The target was holo-[acyl-carrier-protein] synthase from Actinomycetota.

Target sequence: MIIGVGIDVVDIARFEQTLVRTPSLLQRLFTPEEQDLGIASLAARFAAKEALAKSLGAPVGLHWTDARVVTDADGKPSLEIGGTVQSRARDLGVDSFHVSLSHDAGVASAVVIAEG

Starting nanobody, numbered sequentially along the chain: EVQLVESGGGLVQPGGSLRLSCAASGRTFDIEVMAWYRQAPGKGRELVAGITRDGRTKYADSVKGRFTISRDNAKNTLYLQMNSLRPEDTAVYYCAADPLEPLSGDLSFEHWMEYWGQGTLVTVSS

Folding the sequences together gives this model.
């Protein structure tokens, strides 16, 4: 059963400017494993975390690093969740997530489906 | 680190007005967004209104036309003018702030705020 859906679209140039202006956000938004990615990939992961939160009903109190996008050898993305995100997912009866990422034309986007 | 202190809550009759204030102190130069949330008894915390440093605003549908959010960047102070108050507006009102501007087109304030105040109670009752 689909419990929630979230979508987000991010301007990559504006995202980059935000990180330049406030460098500490890199560590707040991303796990160490994510931080070496290029800017378009980071923007897409930010969009994925926003979409994830929306799929869970946009609750207060989620931590950004309690979710990360991981890819398999074929490049297929999935979500690893823990901490505050896992607790919210459990409260809603969410058993799994589906994620898709894209970037083109200066924007990054993501969709997340929460399923239980 | 940022501290937020709300004031201005109280008891008011239906149809009345209140003005909430939130003073920010500490490392305030990096704050990009500020917002008001509220939590009624037995309900989850919800966004009331948010405002960016450059003045872009978002309001919950239930308060549009009655509430006005504003900020004074020089004083690091956030305001909420609440007019035409209804019993349904009864809640603890929380100030929140974050260094990350909303980067999506829908100005999403509500789920990733870093700093929170202790809350101020607004009771709308005859």
């Amino acid at each position: 059963m689909i419990i929630g859906v979230g979508i987000d679209v991010v301007d990559i140039a504006r995202f980059e400017q935000t990180l330049v202006r406030t460098p500490s956000l890199l560590q707040r938004l991303f796990t160490p494993e994510e931080q070496d990615l290029g800017i378009a990939s980071l923007a897409a992961r930010f969009a994925a975390k926003e979409a994830l939160a929306k799929s869970l009903g946009a609750p207060v109190g989620l931590h950004w690093t309690d979710a990360r996008v991981v890819t398999d050898a074929d490049g297929k993305p999935s979500l690893e969740i823990g901490g505050t995100v896992q607790s919210r997912a459990r409260d809603l009866g969410v058993d799994s997530f589906h994620v898709s990422l894209s970037h083109d034309a200066g924007v990054a986007s993501a969709v997340v489906i929460a399923e239980g | 680190e940022v501290q937020l202190v709300e004031s201005g809550g109280g008891l008011v009759q239906p149809g009345g007005s209140l003005r909430l204030s939130c003073a920010a102190s500490g490392r305030t130069f990096d704050i990009e967004v500020m917002a008001w949330y509220r939590q009624a008894p037995g309900k989850g915390r919800e966004l009331v209104a948010g405002i960016t440093r450059d003045g872009r605003t978002k309001y919950a549908d239930s308060v549009k036309g009655r509430f006005t959010i504003s900020r004074d960047n020089a004083k690091n102070t956030l305001y909420l003018q609440m007019n035409s108050l209804r019993p349904e507006d009864t809640a603890v009102y929380y100030c929140a702030a974050d260094p990350l501007e909303p980067l999506s087109g829908d100005l999403s304030f509500e789920h990733w705020m870093e700093y929170w105040g202790q809350g101020t109670l607004v009771t709308v009752s005859s």

All structures and outcomes described here were computed rather than measured.

The first round tried L100->H + P102->R + S104->K in the binder's CDR3, and the modelled interface deteriorated sharply. L100 had rested against target L25, F46 and W64, the backbone of P102 had hydrogen-bonded to target R14, and S104 had bonded to target D8. The variant could not be placed reliably, so its contacts were unknown. Histidine may have suited the hydrophobic patch poorly, and the new arginine may have repelled target R14.

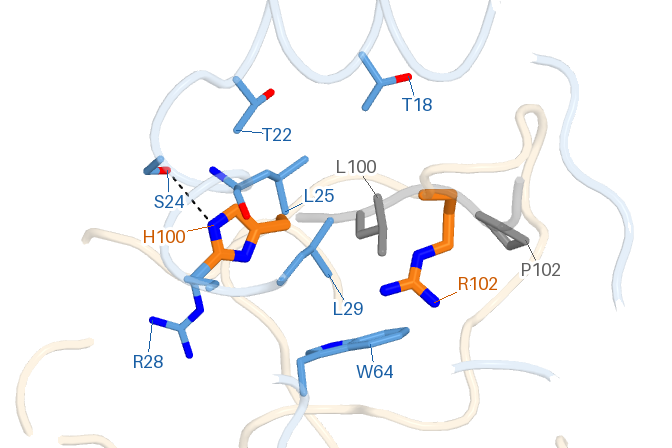
L100->H and P102->R near target L25, R28, L29 and W64, with old side chains in gray, new ones in orange and target residues in blue. Throughout, dashed lines are the polar contacts of just the one model drawn; the text counts only contacts that most of the models share.

L100->R + E114->G, again made on the starting design, gave a large predicted loss. No dependable pose emerged. The mutations put a charge where leucine had met hydrophobic side chains and removed the salt bridge from binder E114 to target R28, and either could have been costly.

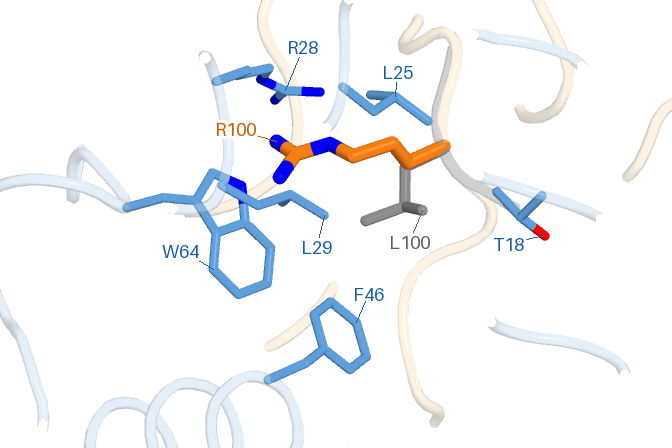
L100->R, overlaid on the earlier pose, among target L25, R28, F46 and W64.

With E101->K + L103->V + E110->I, the nanobody was predicted to bind more weakly. Binder E101 had formed salt bridges with target R14 and R21 and a hydrogen bond with T18. Binder L103 had lain against target R14, F15 and F46, while E110 only grazed the target. A lysine facing arginines was a plausible liability, though the variant's placement was too uncertain to show it.

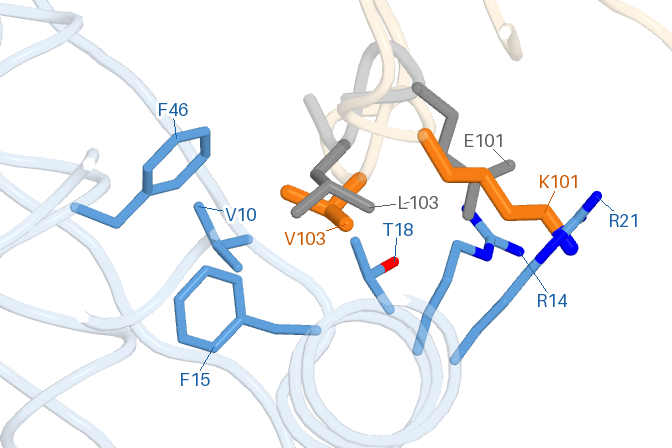
L103->V and E101->K beside target R14, F15, R21 and F46.

Next, D98->Y + L103->V + E114->Q was predicted to weaken binding greatly. Binder D98 and E114 had both paired with the positive charge of target R28, and neither replacement was charged. That change, or the shorter side chain at binder position 103, may explain why no convincing complex was found.

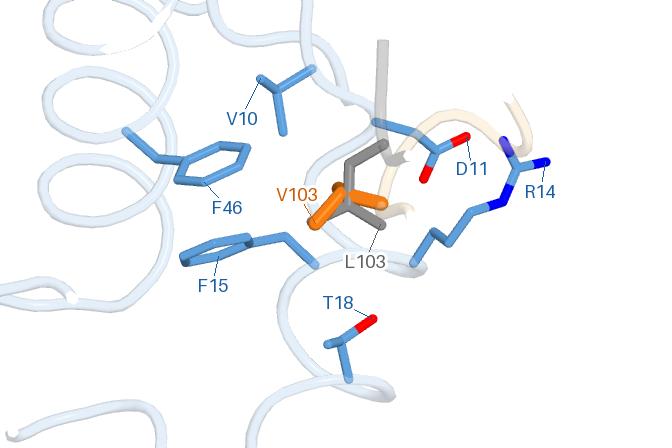
L103->V near target R14, F15 and F46.

L103->T + S108->K + W112->L also brought a large predicted loss, with no trustworthy pose. Binder W112 had contacted target K49, A53, L62, H63 and W64 and hydrogen-bonded to E50, a role leucine could hardly reproduce. Threonine also made binder position 103 more polar, and lysine added charge where S108 had brushed target E50 and K54. These effects could not be separated.

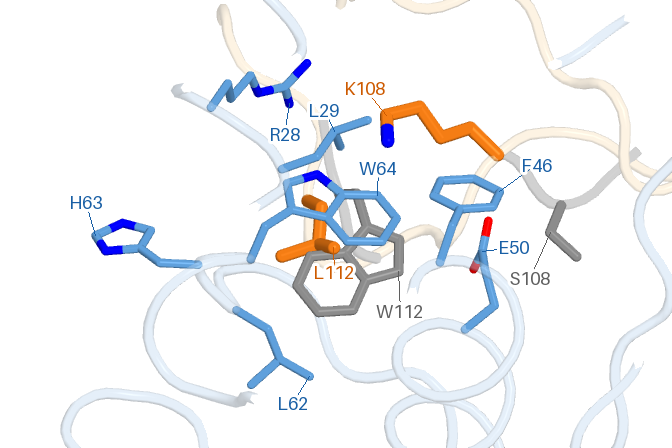
W112->L and S108->K, overlaid on the earlier pose, with target E50, L62, H63 and W64.

Round six combined E110->A + W112->V + E114->Q, and the modelled interface improved. Where binder E110 had only skimmed target A58 and V60, alanine nestled against A58, P59 and L62 and made backbone-to-backbone hydrogen bonds with G61 and L62. Binder V112 gave up much of the tryptophan's reach but kept the backbone hydrogen bond to target R28, touched G61 and H63, and bonded to the backbone of L62. Binder Q114 held target R28 by a hydrogen bond in place of the salt bridge.

Nearby, binder S108 gained a hydrogen bond to target E50. Binder D106 gained a backbone bond to target K54 and no longer sat near the like charge of D8, while binder H111 traded target A53 and A58 for L62. The smaller side chains probably let CDR3 settle against the target loop, main chain to main chain. All three mutations were carried forward in the best design so far.

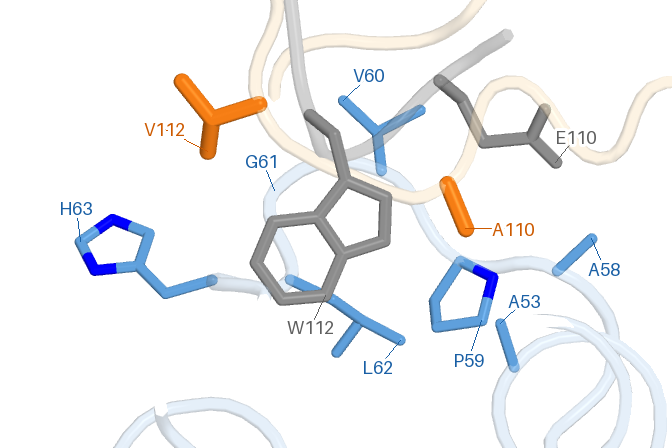
W112->V and E110->A along target A58 to H63, with the old binder overlaid on the new pose.

Adding F29->S + P102->Q was predicted to strengthen binding, and both mutations were kept. In the binder's CDR1, F29 had made glancing contact with target R21, whereas serine had no lasting partner. Binder Q102 only brushed target R14, to which the proline's backbone had hydrogen-bonded. The contacts did not explain the gain.

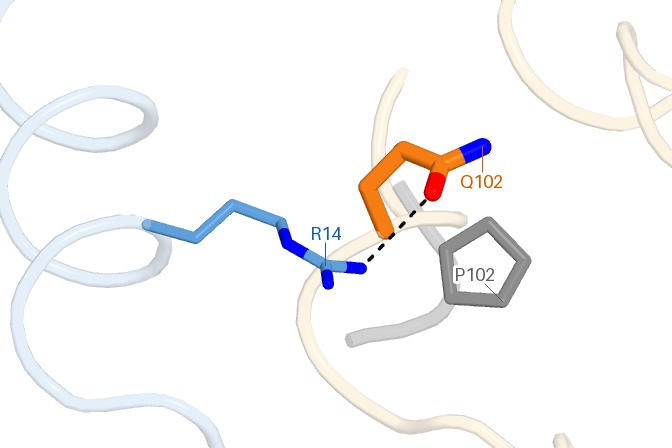
P102->Q beside target R14.

On this new best design so far, P99->E + S108->W + Q114->D caused a large predicted loss. Binder E99 gained a salt bridge with target R28, but D114 merely leaned on that arginine, without the glutamine's hydrogen bond. Binder W108 lost the serine's contacts with target E50 and K54, and the hydrogen bonds from binder H111 and D106 to those residues also vanished. Tryptophan may have been too bulky to fit beside this target helix.

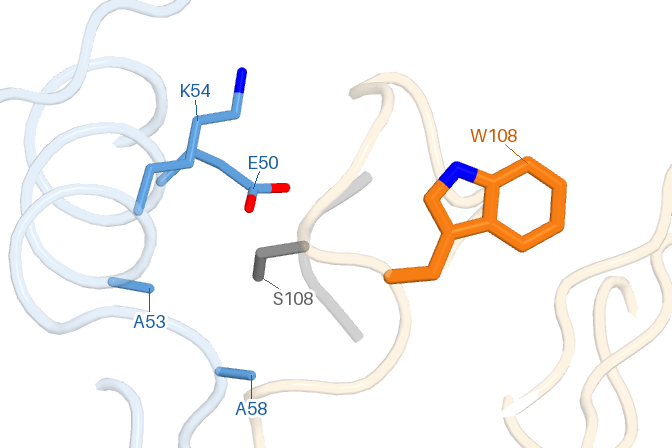
S108->W with target E50, A53, K54 and A58.

After E32->Y + S104->F + S108->K, the modelled interface deteriorated. Binder Y32 still touched target R21 but could not keep the salt bridge, and F104 and K108 found no stable partners to replace the serines' hydrogen bonds to target D8 and E50. The pose shifted, bringing binder Q102 onto target F15, T18 and F46, while binder Y37, L100 and L103 parted from target V60, W64 and F15, respectively. The new contacts apparently did not repay those lost.

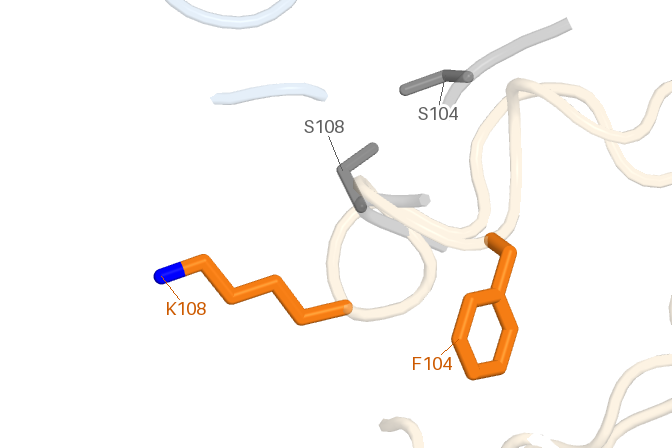
S108->K and S104->F, with the old binder overlaid on the new pose.

L103->H + L107->F left predicted binding about the same and was not adopted. Binder H103 lost the leucine's contacts with target F15 and F46, but stayed against R14 and hydrogen-bonded to it. Binder F107 just reached target E50, where leucine had made no regular contact. A polar bond may have offset the lost hydrophobic packing.

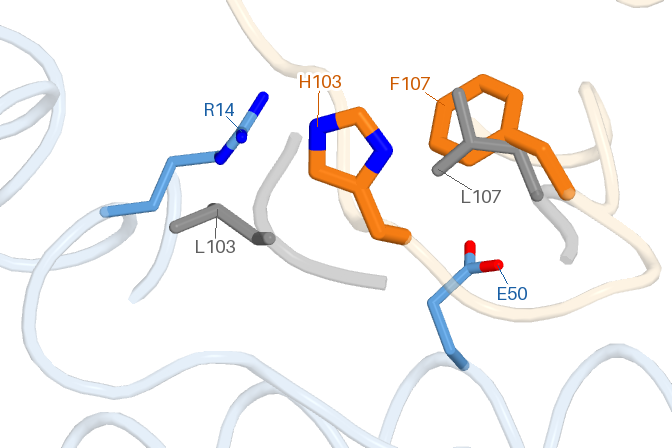
L103->H and L107->F near target R14 and E50, with the old binder overlaid on the new pose.

The variant carrying L100->F + H111->T was predicted to bind far more weakly. In the best design so far, L100 fitted against target L25, L29 and W64, and H111 hydrogen-bonded to target E50 while touching L62 and W64. Phenylalanine may have been too large for the first site, or threonine too short for the second, but there was no reliable pose to check.

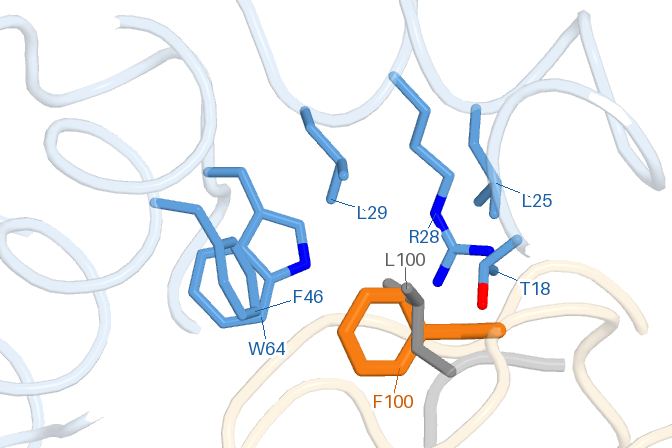
L100->F among target L25, L29, F46 and W64.

G105->Y + S108->M + H111->F made little difference to the modelled interface and was not carried forward. Binder position 105 remained without a consistent partner. Binder M108 lay along target E50, A53, K54 and A58, and F111 against target K49, A53, L62, H63 and W64. This broader packing seemed to balance the loss of their hydrogen bonds to target E50, of binder D106's backbone bond to target K54, and of binder A110's contact with target P59.

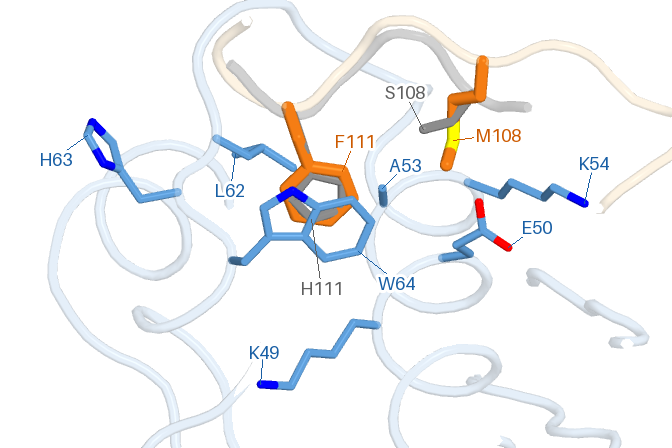
H111->F and S108->M with target E50, A53, K54, L62 and W64.

Q102->P + V112->W restored two starting residues, and the modelled interface deteriorated greatly. Proline, like glutamine, scarcely met target R14. Tryptophan recovered its broad contacts but lacked the valine's backbone bond to target L62. Binder E32 also lost its salt bridge to target R21, and binder D106 and S108 lost their hydrogen bonds to target K54 and E50. The large ring may have propped CDR3 away from its closer fit, although its effect was not isolated.

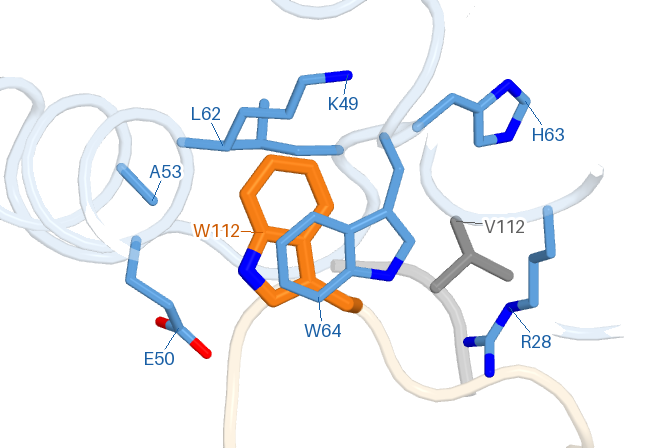
V112->W among target R28, K49, E50, L62 and W64.

Q102->P + A110->G was predicted to weaken binding severely, and the variant had no well-defined placement. Binder A110 had sat against target A58 and P59 while bonding to the backbone of G61 and L62. Glycine lacks the methyl group and is more flexible, which could have loosened that arrangement.

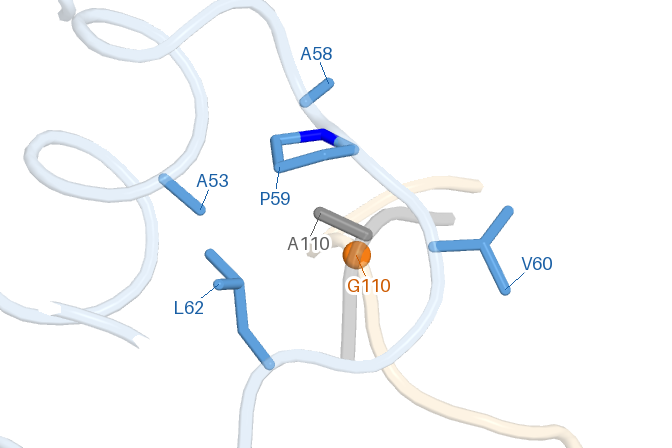
A110->G beside target A58, P59, V60 and L62.

Q102->P + A110->E likewise produced a large predicted loss and no credible pose. Glutamate was probably too long and polar for the snug site that alanine had occupied on the target loop. Binder P102 had been compatible with the improved interface of round six, which pointed toward position 110, but the proline could have shared the blame.

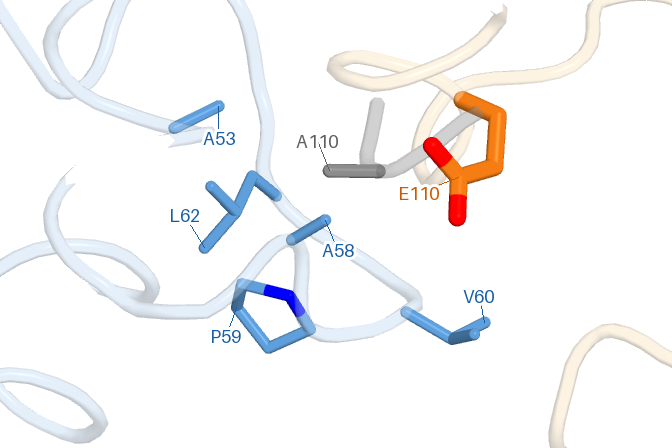
A110->E, overlaid on the earlier pose, near target A58, P59, V60 and L62.

The best design overall came from round seven and carried F29->S + P102->Q + E110->A + W112->V + E114->Q. It was predicted to bind much more tightly than the starting nanobody, with moderate confidence in its modelled interface.

Final sequence: EVQLVESGGGLVQPGGSLRLSCAASGRTSDIEVMAWYRQAPGKGRELVAGITRDGRTKYADSVKGRFTISRDNAKNTLYLQMNSLRPEDTAVYYCAADPLEQLSGDLSFAHVMQYWGQGTLVTVSS

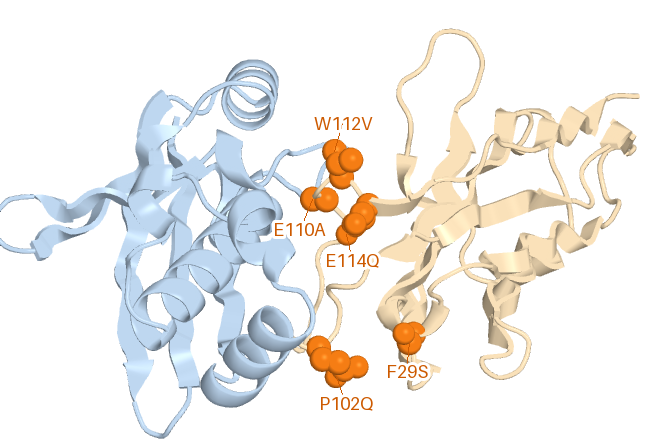
The final complex, with the target in pale blue, the binder in pale orange and the mutated side chains as orange spheres.

Against this target, the predictions favored a CDR3 lying close enough to pair its backbone with target G61 and L62, with alanine at binder position 110 and a compact valine at 112. They favored leucine at binder position 100 for the hydrophobic patch of target L25, L29 and W64. The target's basic residues were best met by acidic or polar partners: binder E32 for R21, binder D98 and Q114 for R28, and binder D106 for K54. Binder S104 supplied a hydrogen bond to target D8, framework Y37 covered target V60, and binder S29 and Q102 were favored together without a clear structural reason.

There was some latitude at binder positions 108 and 111, where either hydrogen bonding by serine and histidine or packing by methionine and phenylalanine served, and at 103, where histidine was tolerated alongside F107. Because mutations always came in groups, the warnings are inferences. On the binder, the predictions disfavored variants with charged or aromatic residues at 100, lysine or arginine facing the target's basic side chains, tryptophan at 108 or 112, and glycine or glutamate at 110.